A phenylalanine on a helix near the end of the Gp157 chain offers its aromatic ring to a nanobody binder. Around it, the target presents hydrophobic strands and loops bearing prolines and aspartates. All structures and outcomes here are computed predictions, not measurements.

Target: MTVKNIRFINGENVIADVVEETEDTITLQDSIVAMPVSEDGVQIGFAPWAPLQDPDIDDLTVAKHHVMYITKPSPSLEEQFNKMFNRIQVQSKKIIMP

Starting nanobody: EVQLVESGGGVVQPGGSLRLSCAASGFRGGFYRMYWYRQAAGIERELIASIRGRGRTDYVDSVKGRFTISRDNSENTMYLQMNSLRAEDTGLYYCAALYSALYEFFEKYWGQGTLVTVSS

Predicted structure:
């Protein structure tokens, strides 16, 4: 699984885990949009990209011909994405893993 | 207004069982995931279990097989069944939610916590 920033030809910028890729499609999980919540752009809010999707369904498959480009998000943005979705960690140790 | 209220904490002997509840209100459709965290003295709050959708669950290794997270859809209540309790399970237990109402930003919500003490 790899967190990517995806720009679609309709102008939307989406952050998601890319979990599968075929010749003609990509399959996303946890797809979101990031928007500034303040005028100076310092604070970023996240919203679901597909808010009407069944909340029990994780996968969202899109056709590649709608994609303009796929890039790596900044390390800060990737960290915010991962924190938001609260990934399960190994908590049996007293020392935080590097 | 989203609100989470935990209950069911208490004092229990090692090997015993306890069931925590988290009553949730203010969810009006949209996206959400729910979580249990715990905090022992001197340690950062740690995620121990999560539930989403129609009962997809995940657990940290230290509680797998002993704890069960579940949800009552009709009462909007999440539970944590804790079996085979150990002294190291002592701590303040919090429920939490990641929630976005339709067409709104994600927000994280926390309860106030319920204390679990495992001692003889």
């Amino acid at each position: 699984m790899t967190v990517k920033n995806i720009r679609f030809i309709n102008g939307e910028n989406v952050i998601a885990d890319v979990v599968e890729e075929t010749e003609d499609t990509i399959t996303l999980q946890d797809s979101i949009v990031a928007m500034p919540v303040s005028e100076d752009g310092v604070q970023i809010g996240f919203a679901p990209w597909a808010p009407l999707q069944d909340p029990d369904i994780d996968d969202l498959t899109v056709a590649k011909h709608h994609v303009m480009y796929i890039t790596k998000p900044s390390p800060s943005l990737e960290e915010q994405f991962n924190k938001m979705f609260n990934r399960i960690q190994v908590q049996s140790k007293k020392i935080i893993m590097p | 207004e989203v609100q989470l209220v935990e209950s069911g904490g208490g004092v229990v002997q090692p090997g015993g069982s306890l069931r925590l509840s988290c009553a949730a209100s203010g969810f009006r459709g949209g996206f959400y995931r729910m979580y249990w965290y715990r905090q022992a003295a001197g340690i950062e709050r740690e995620l121990i279990a999560s539930i989403r959708g129609r009962g997809r669950t995940d657990y940290v290794d230290s509680v797998k097989g002993r704890f069960t997270i579940s949800r009552d859809n009709s009462e909007n209540t999440m539970y944590l069944q804790m079996n085979s309790l150990r002294a190291e399970d002592t701590g303040l237990y919090y429920c939490a939610a990641l929630y976005s109402a339709l067409y709104e930003f994600f927000e994280k919500y926390w309860g106030q916590g319920t204390l679990v003490t495992v001692s003889s």

Numbering runs sequentially along each chain, not by an antibody scheme. Every mutation is in the nanobody, whose binding loops are CDR1, CDR2 and CDR3. Each mutant is built on and compared with the reference, the best design so far.

## Mutant 1

Problem: F31 in CDR1 grazes target P48 and F85, while E104 in CDR3 grazes target A47 and P48. What do F31Y and E104Y do together?

Solution: The mutant scores about level with the reference and is set aside. Both tyrosines only skim the target, probably too lightly to matter.

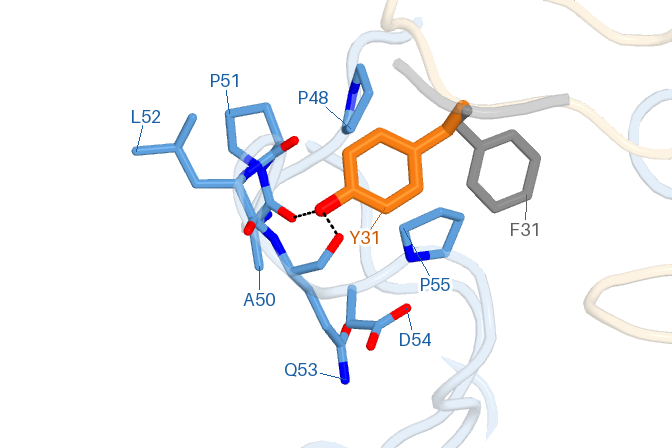
F31Y near target P48, P51 and P55, with the old side chain gray, the new one orange and target residues blue. These views use one predicted model apiece and draw its polar contacts as dashes; the text follows the consensus of the predictions, so the two can differ.

## Mutant 2

Problem: R56 in CDR2 forms a salt bridge with target D58. How does R56S fare?

Solution: Predicted binding hardly changes, and the reference stays. Serine scarcely reaches the aspartate, which suggests that this bridge is dispensable.

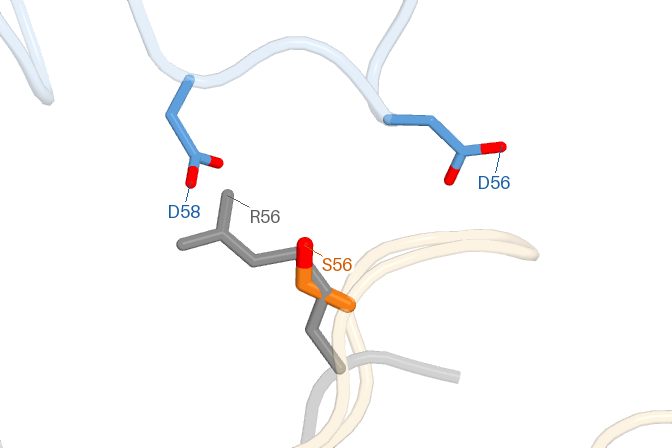
R56S beside target D56 and D58.

## Mutant 3

Problem: R52 and R56 in CDR2 both form salt bridges with target D58. What follows from R52A with R56T?

Solution: This mutant also scores near the reference and is not kept. Both short side chains merely brush the aspartate, and binder R54 loses its bridge to target D56. These charge pairs may contribute little because water competes for them.

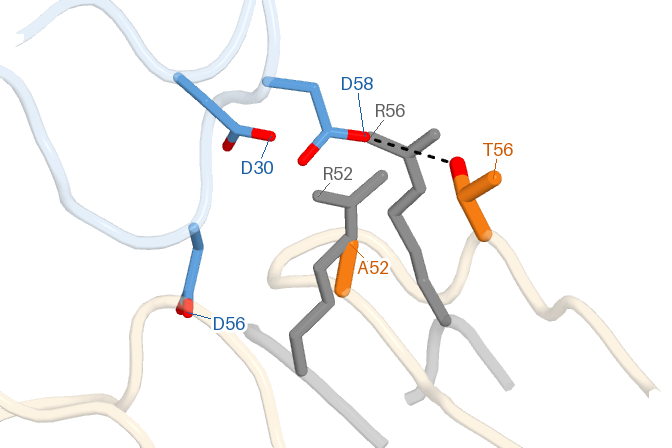
R52A and R56T near target D30, D56 and D58.

## Mutant 4

Problem: F105 in CDR3 rests against target M35, V37, G45 and F46. What is the effect of F105P?

Solution: The mutant is a better predicted binder and becomes the reference. Proline keeps only target M35 and V37, while binder Y32 gains a hydrogen bond to target D30 and contact with target F85. Proline restricts the backbone, so it may steady its neighbour F106, which bonds backbone to backbone with target F46.

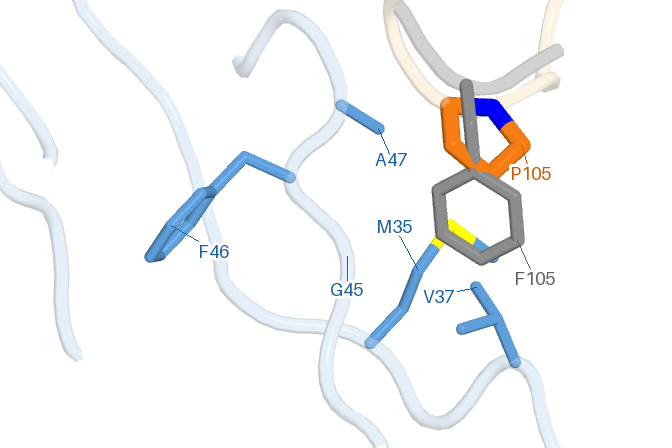
F105P among target M35, V37, G45 and F46.

## Mutant 5

Problem: S100 in CDR3 sits against target P48. How does S100L compare?

Solution: It scores below the reference, so serine stays. Leucine still meets target P48, but binder Y103 loses contact with target P51. The added bulk probably displaces nearby parts of the loop.

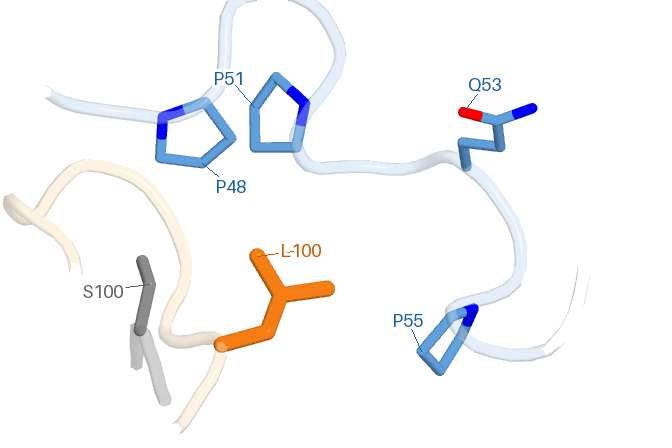
S100L near target P48 and P51.

## Mutant 6

Problem: G30 in CDR1 only brushes target P55. What does G30V do?

Solution: The result is roughly a tie, and glycine stays. Valine settles against that proline, while binder Y32 trades target D30 and F85 for P48. The new hydrophobic contact appears to bring no net benefit.

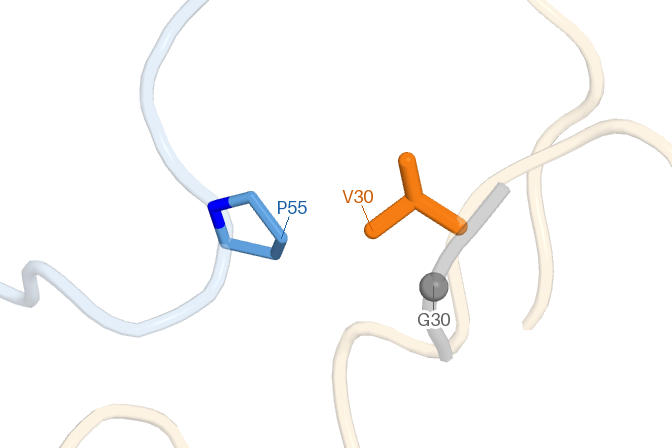
G30V beside target P55.

## Mutant 7

Problem: R33 in CDR1 forms a salt bridge with target D30 and leans on target F85, close to the like charge of target R87. What happens with R33H?

Solution: This is a poorer predicted binder, and arginine stays. Histidine keeps the phenylalanine contact, but the bridge disappears, the nanobody shifts, and binder Y32 and Y35 leave target F85. A shorter, mostly neutral side chain likely cannot anchor the loop to the aspartate.

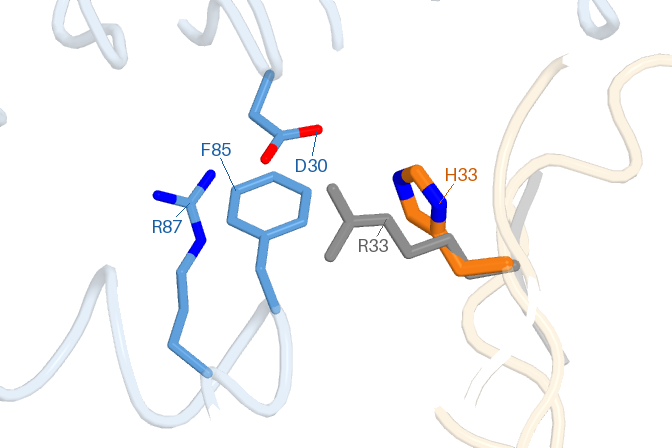
R33H with target D30, F85 and R87.

## Mutant 8

Problem: L98 in CDR3 lies against target F85. Where does L98M rank?

Solution: The mutant scores below the reference and is dropped. Methionine contacts target M84 instead, and binder Y32 loses target D30 and F85. Branched leucine may fit the aromatic ring better than flexible methionine does.

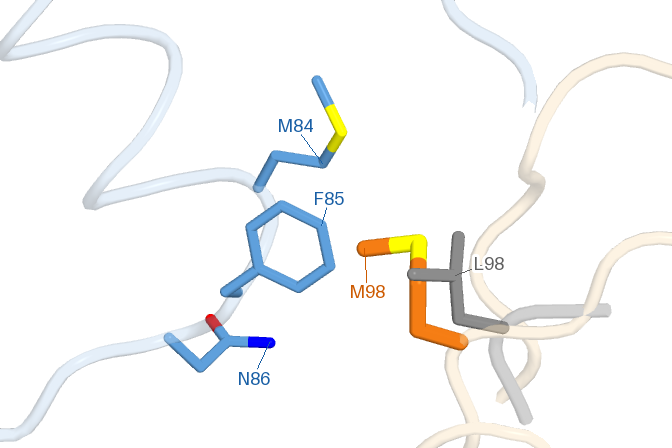
L98M near target M84, F85 and N86.

## Mutant 9

Problem: In CDR2, R54 touches target D56 and shares a backbone hydrogen bond with it, while binder D58 touches target I88. What comes of R54S with D58E?

Solution: The pair scores above the reference, and both mutations carry forward. S54 hydrogen-bonds to target D58, E58 keeps target I88, and binder Y32 moves to target P48. Serine may suit the acidic loop, and glutamate may reach the backbone of target I88 more easily, but neither mutation is tested alone.

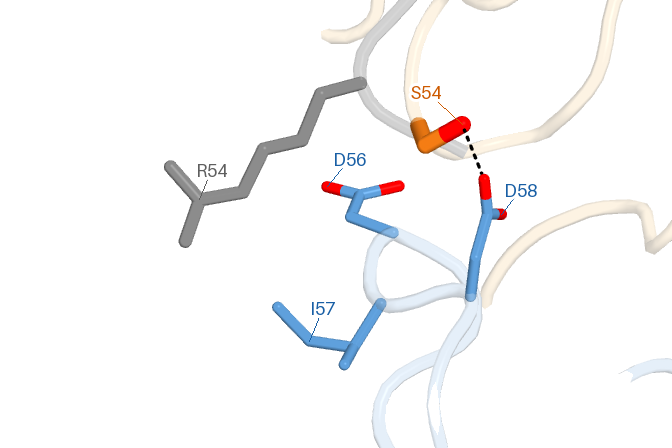
R54S beside target D56, I57 and D58.

## Mutant 10

Problem: Binder G30 still makes only glancing contact with target P55. How does G30S fare?

Solution: A better predicted binder results, and it becomes the reference. Serine also just grazes the proline, while binder F106 regains packing against target F46. The local contacts do not explain the gain.

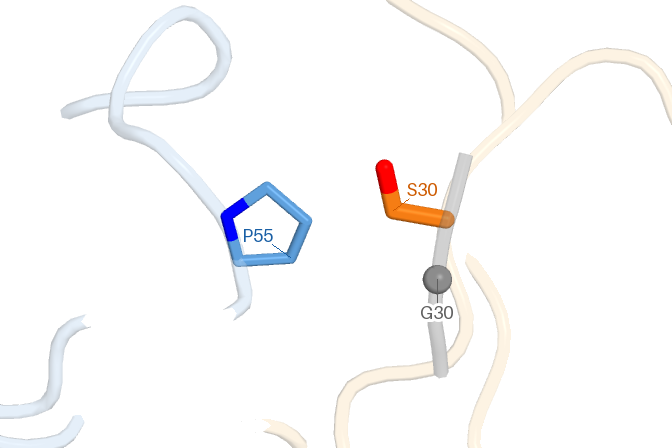
G30S beside target P55.

## Mutant 11

Problem: Y32 in CDR1 rests on target P48, and Y103 in CDR3 on target P51. What do Y32Q and Y103F do together?

Solution: They score below the reference, so both tyrosines stay. F103 keeps its proline contact, but Q32 finds no stable partner, and binder E58 loses its hydrogen bond to target I88. Losing the ring at position 32 is a plausible cause, though the two effects cannot be separated.

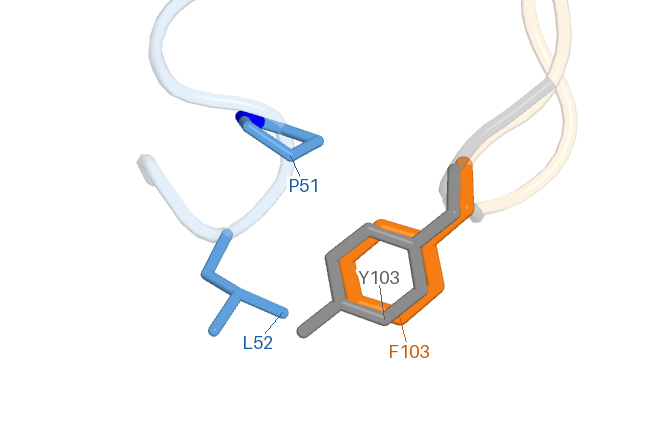
Y103F near target P51 and L52.

## Mutant 12

Problem: In CDR3, E104 skims target M35, A47 and P48. Binder F106 nestles among target I32, F46, A47, P48, M84 and F85. What follows from E104M with F106I?

Solution: The mutant is a poorer predicted binder and is discarded. M104 remains peripheral. I106 keeps the backbone bond to target F46 but packs only against target A47 and P48. An underfilled pocket is the likely cause, although E104M may contribute.

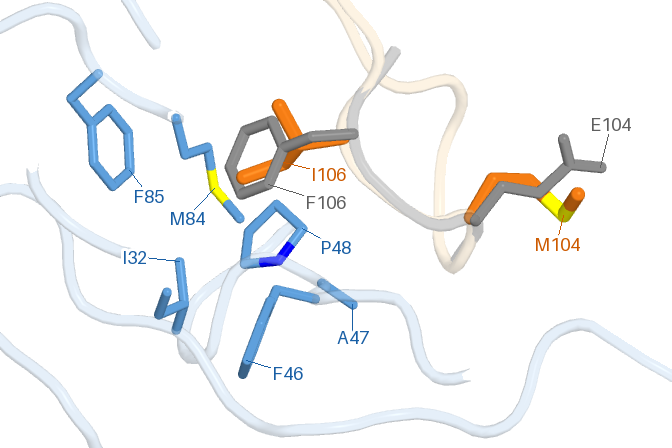
F106I and E104M with target I32, F46, P48, M84 and F85.

## Mutant 13

Problem: Binder S30 lightly touches target P55. What is the effect of S30V?

Solution: The two designs score about alike, and serine stays. Valine again presses on the proline without apparent benefit. Since valine also ties with glycine in an earlier reference, any preference for serine deserves caution.

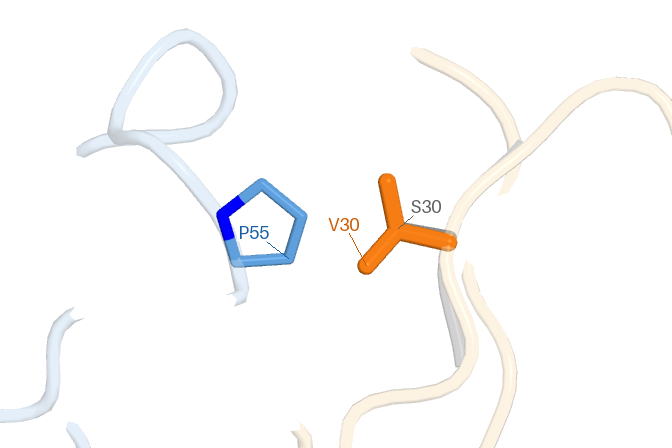
S30V beside target P55.

## Mutant 14

Problem: Binder Y32 lies on target P48. How does Y32R compare?

Solution: It scores below the reference and is not kept. Arginine leaves the proline for a salt bridge with target D30, and binder F106 loses packing against target F46. The charge pair apparently cannot replace what the aromatic ring provides.

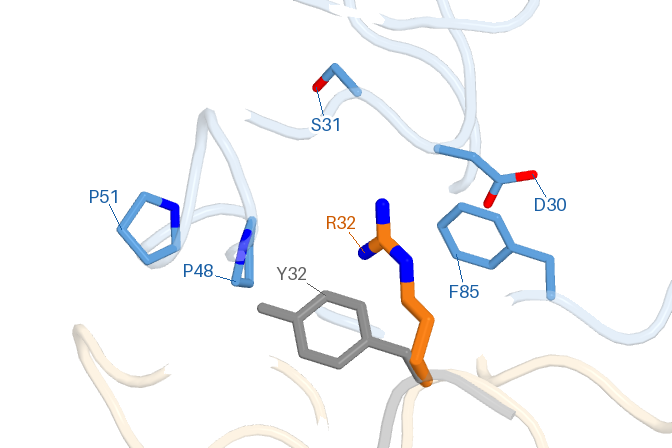
Y32R near target D30, P48 and F85.

## Mutant 15

Problem: Binder R33 pairs with target D30 and leans on target F85. What does R33K do?

Solution: Lysine makes a poorer predicted binder, so arginine stays. K33 hydrogen-bonds to the backbone of target F85, giving up both the bridge and the packing. As with histidine, the likely shortfall is arginine's long reach and flat, charged tip, which can serve both partners.

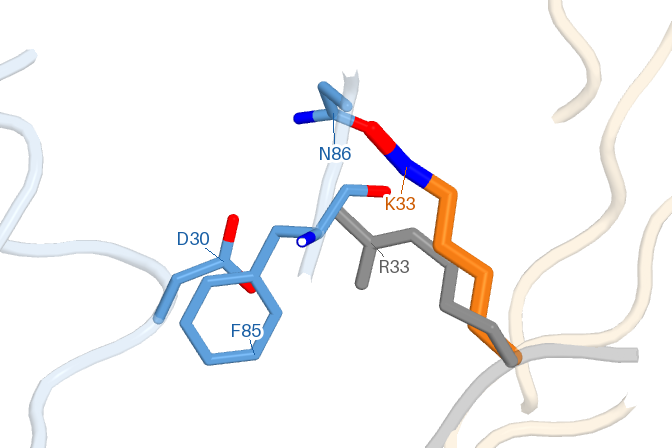
R33K with target D30, F85 and N86.

## Mutant 16

Problem: Binder S100 contacts target P48. Where does S100W rank?

Solution: The mutant scores below the reference, which stands. Tryptophan covers target P48 and P51, but binder L102 loses target P51 and L52. Like leucine, it seems to crowd a neighbour off the target.

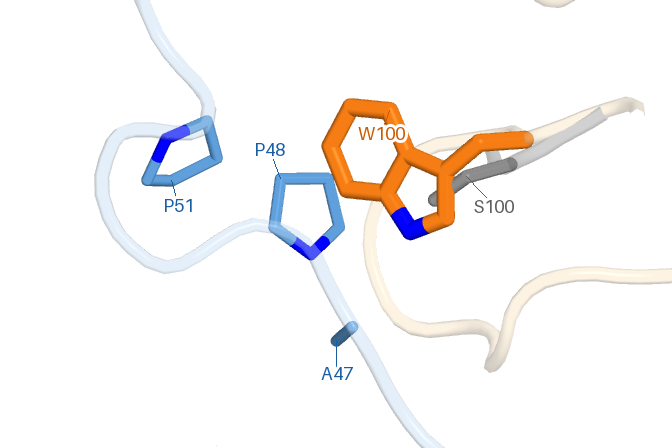
S100W near target A47, P48 and P51.

## What the target wants

The best design carries G30S, R54S, D58E and F105P. It scores far above the start, and its interface is predicted with confidence.

Final nanobody: EVQLVESGGGVVQPGGSLRLSCAASGFRGSFYRMYWYRQAAGIERELIASIRGSGRTEYVDSVKGRFTISRDNSENTMYLQMNSLRAEDTGLYYCAALYSALYEPFEKYWGQGTLVTVSS

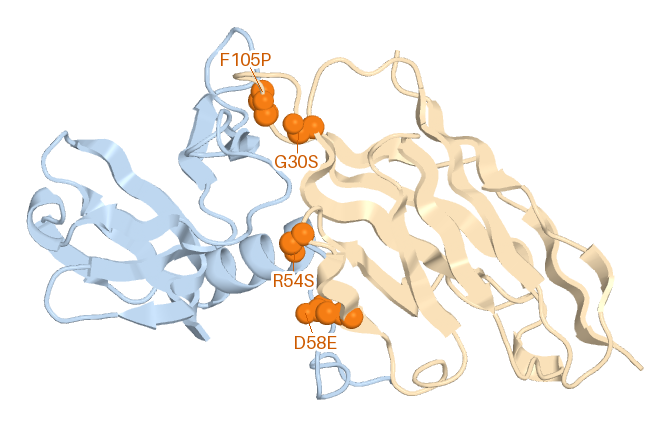
The final complex, with the target pale blue, the binder pale orange and side chains that differ from the start as orange spheres.

The predictions favor a hydrophobic CDR3 core. Binder F106 fills the pocket between the target's strands and helix, L98 meets target M84 and F85, and P105 rests on target M35 and V37. A small residue at binder position 100 appears to leave room for L102 and Y103 at target P51.

In CDR1, they favor tyrosine at 32 against target P48, and arginine at 33 spanning target D30 and F85. Serine at 30 is a less certain preference. In CDR2, S54 and E58 are favored as a pair, hydrogen-bonding to target D58 and I88 respectively. Binder Y35, Y37, L47 and K108 surround target N86, though no mutant tests them.

The predictions argue against bulk at binder position 100, methionine at 98, replacing Y32 or R33, and probably shrinking F106. They are more tolerant at 31, 52, 56 and 104. Overall, they favor a close fit around target P48 and F85 over simply adding contacts or salt bridges.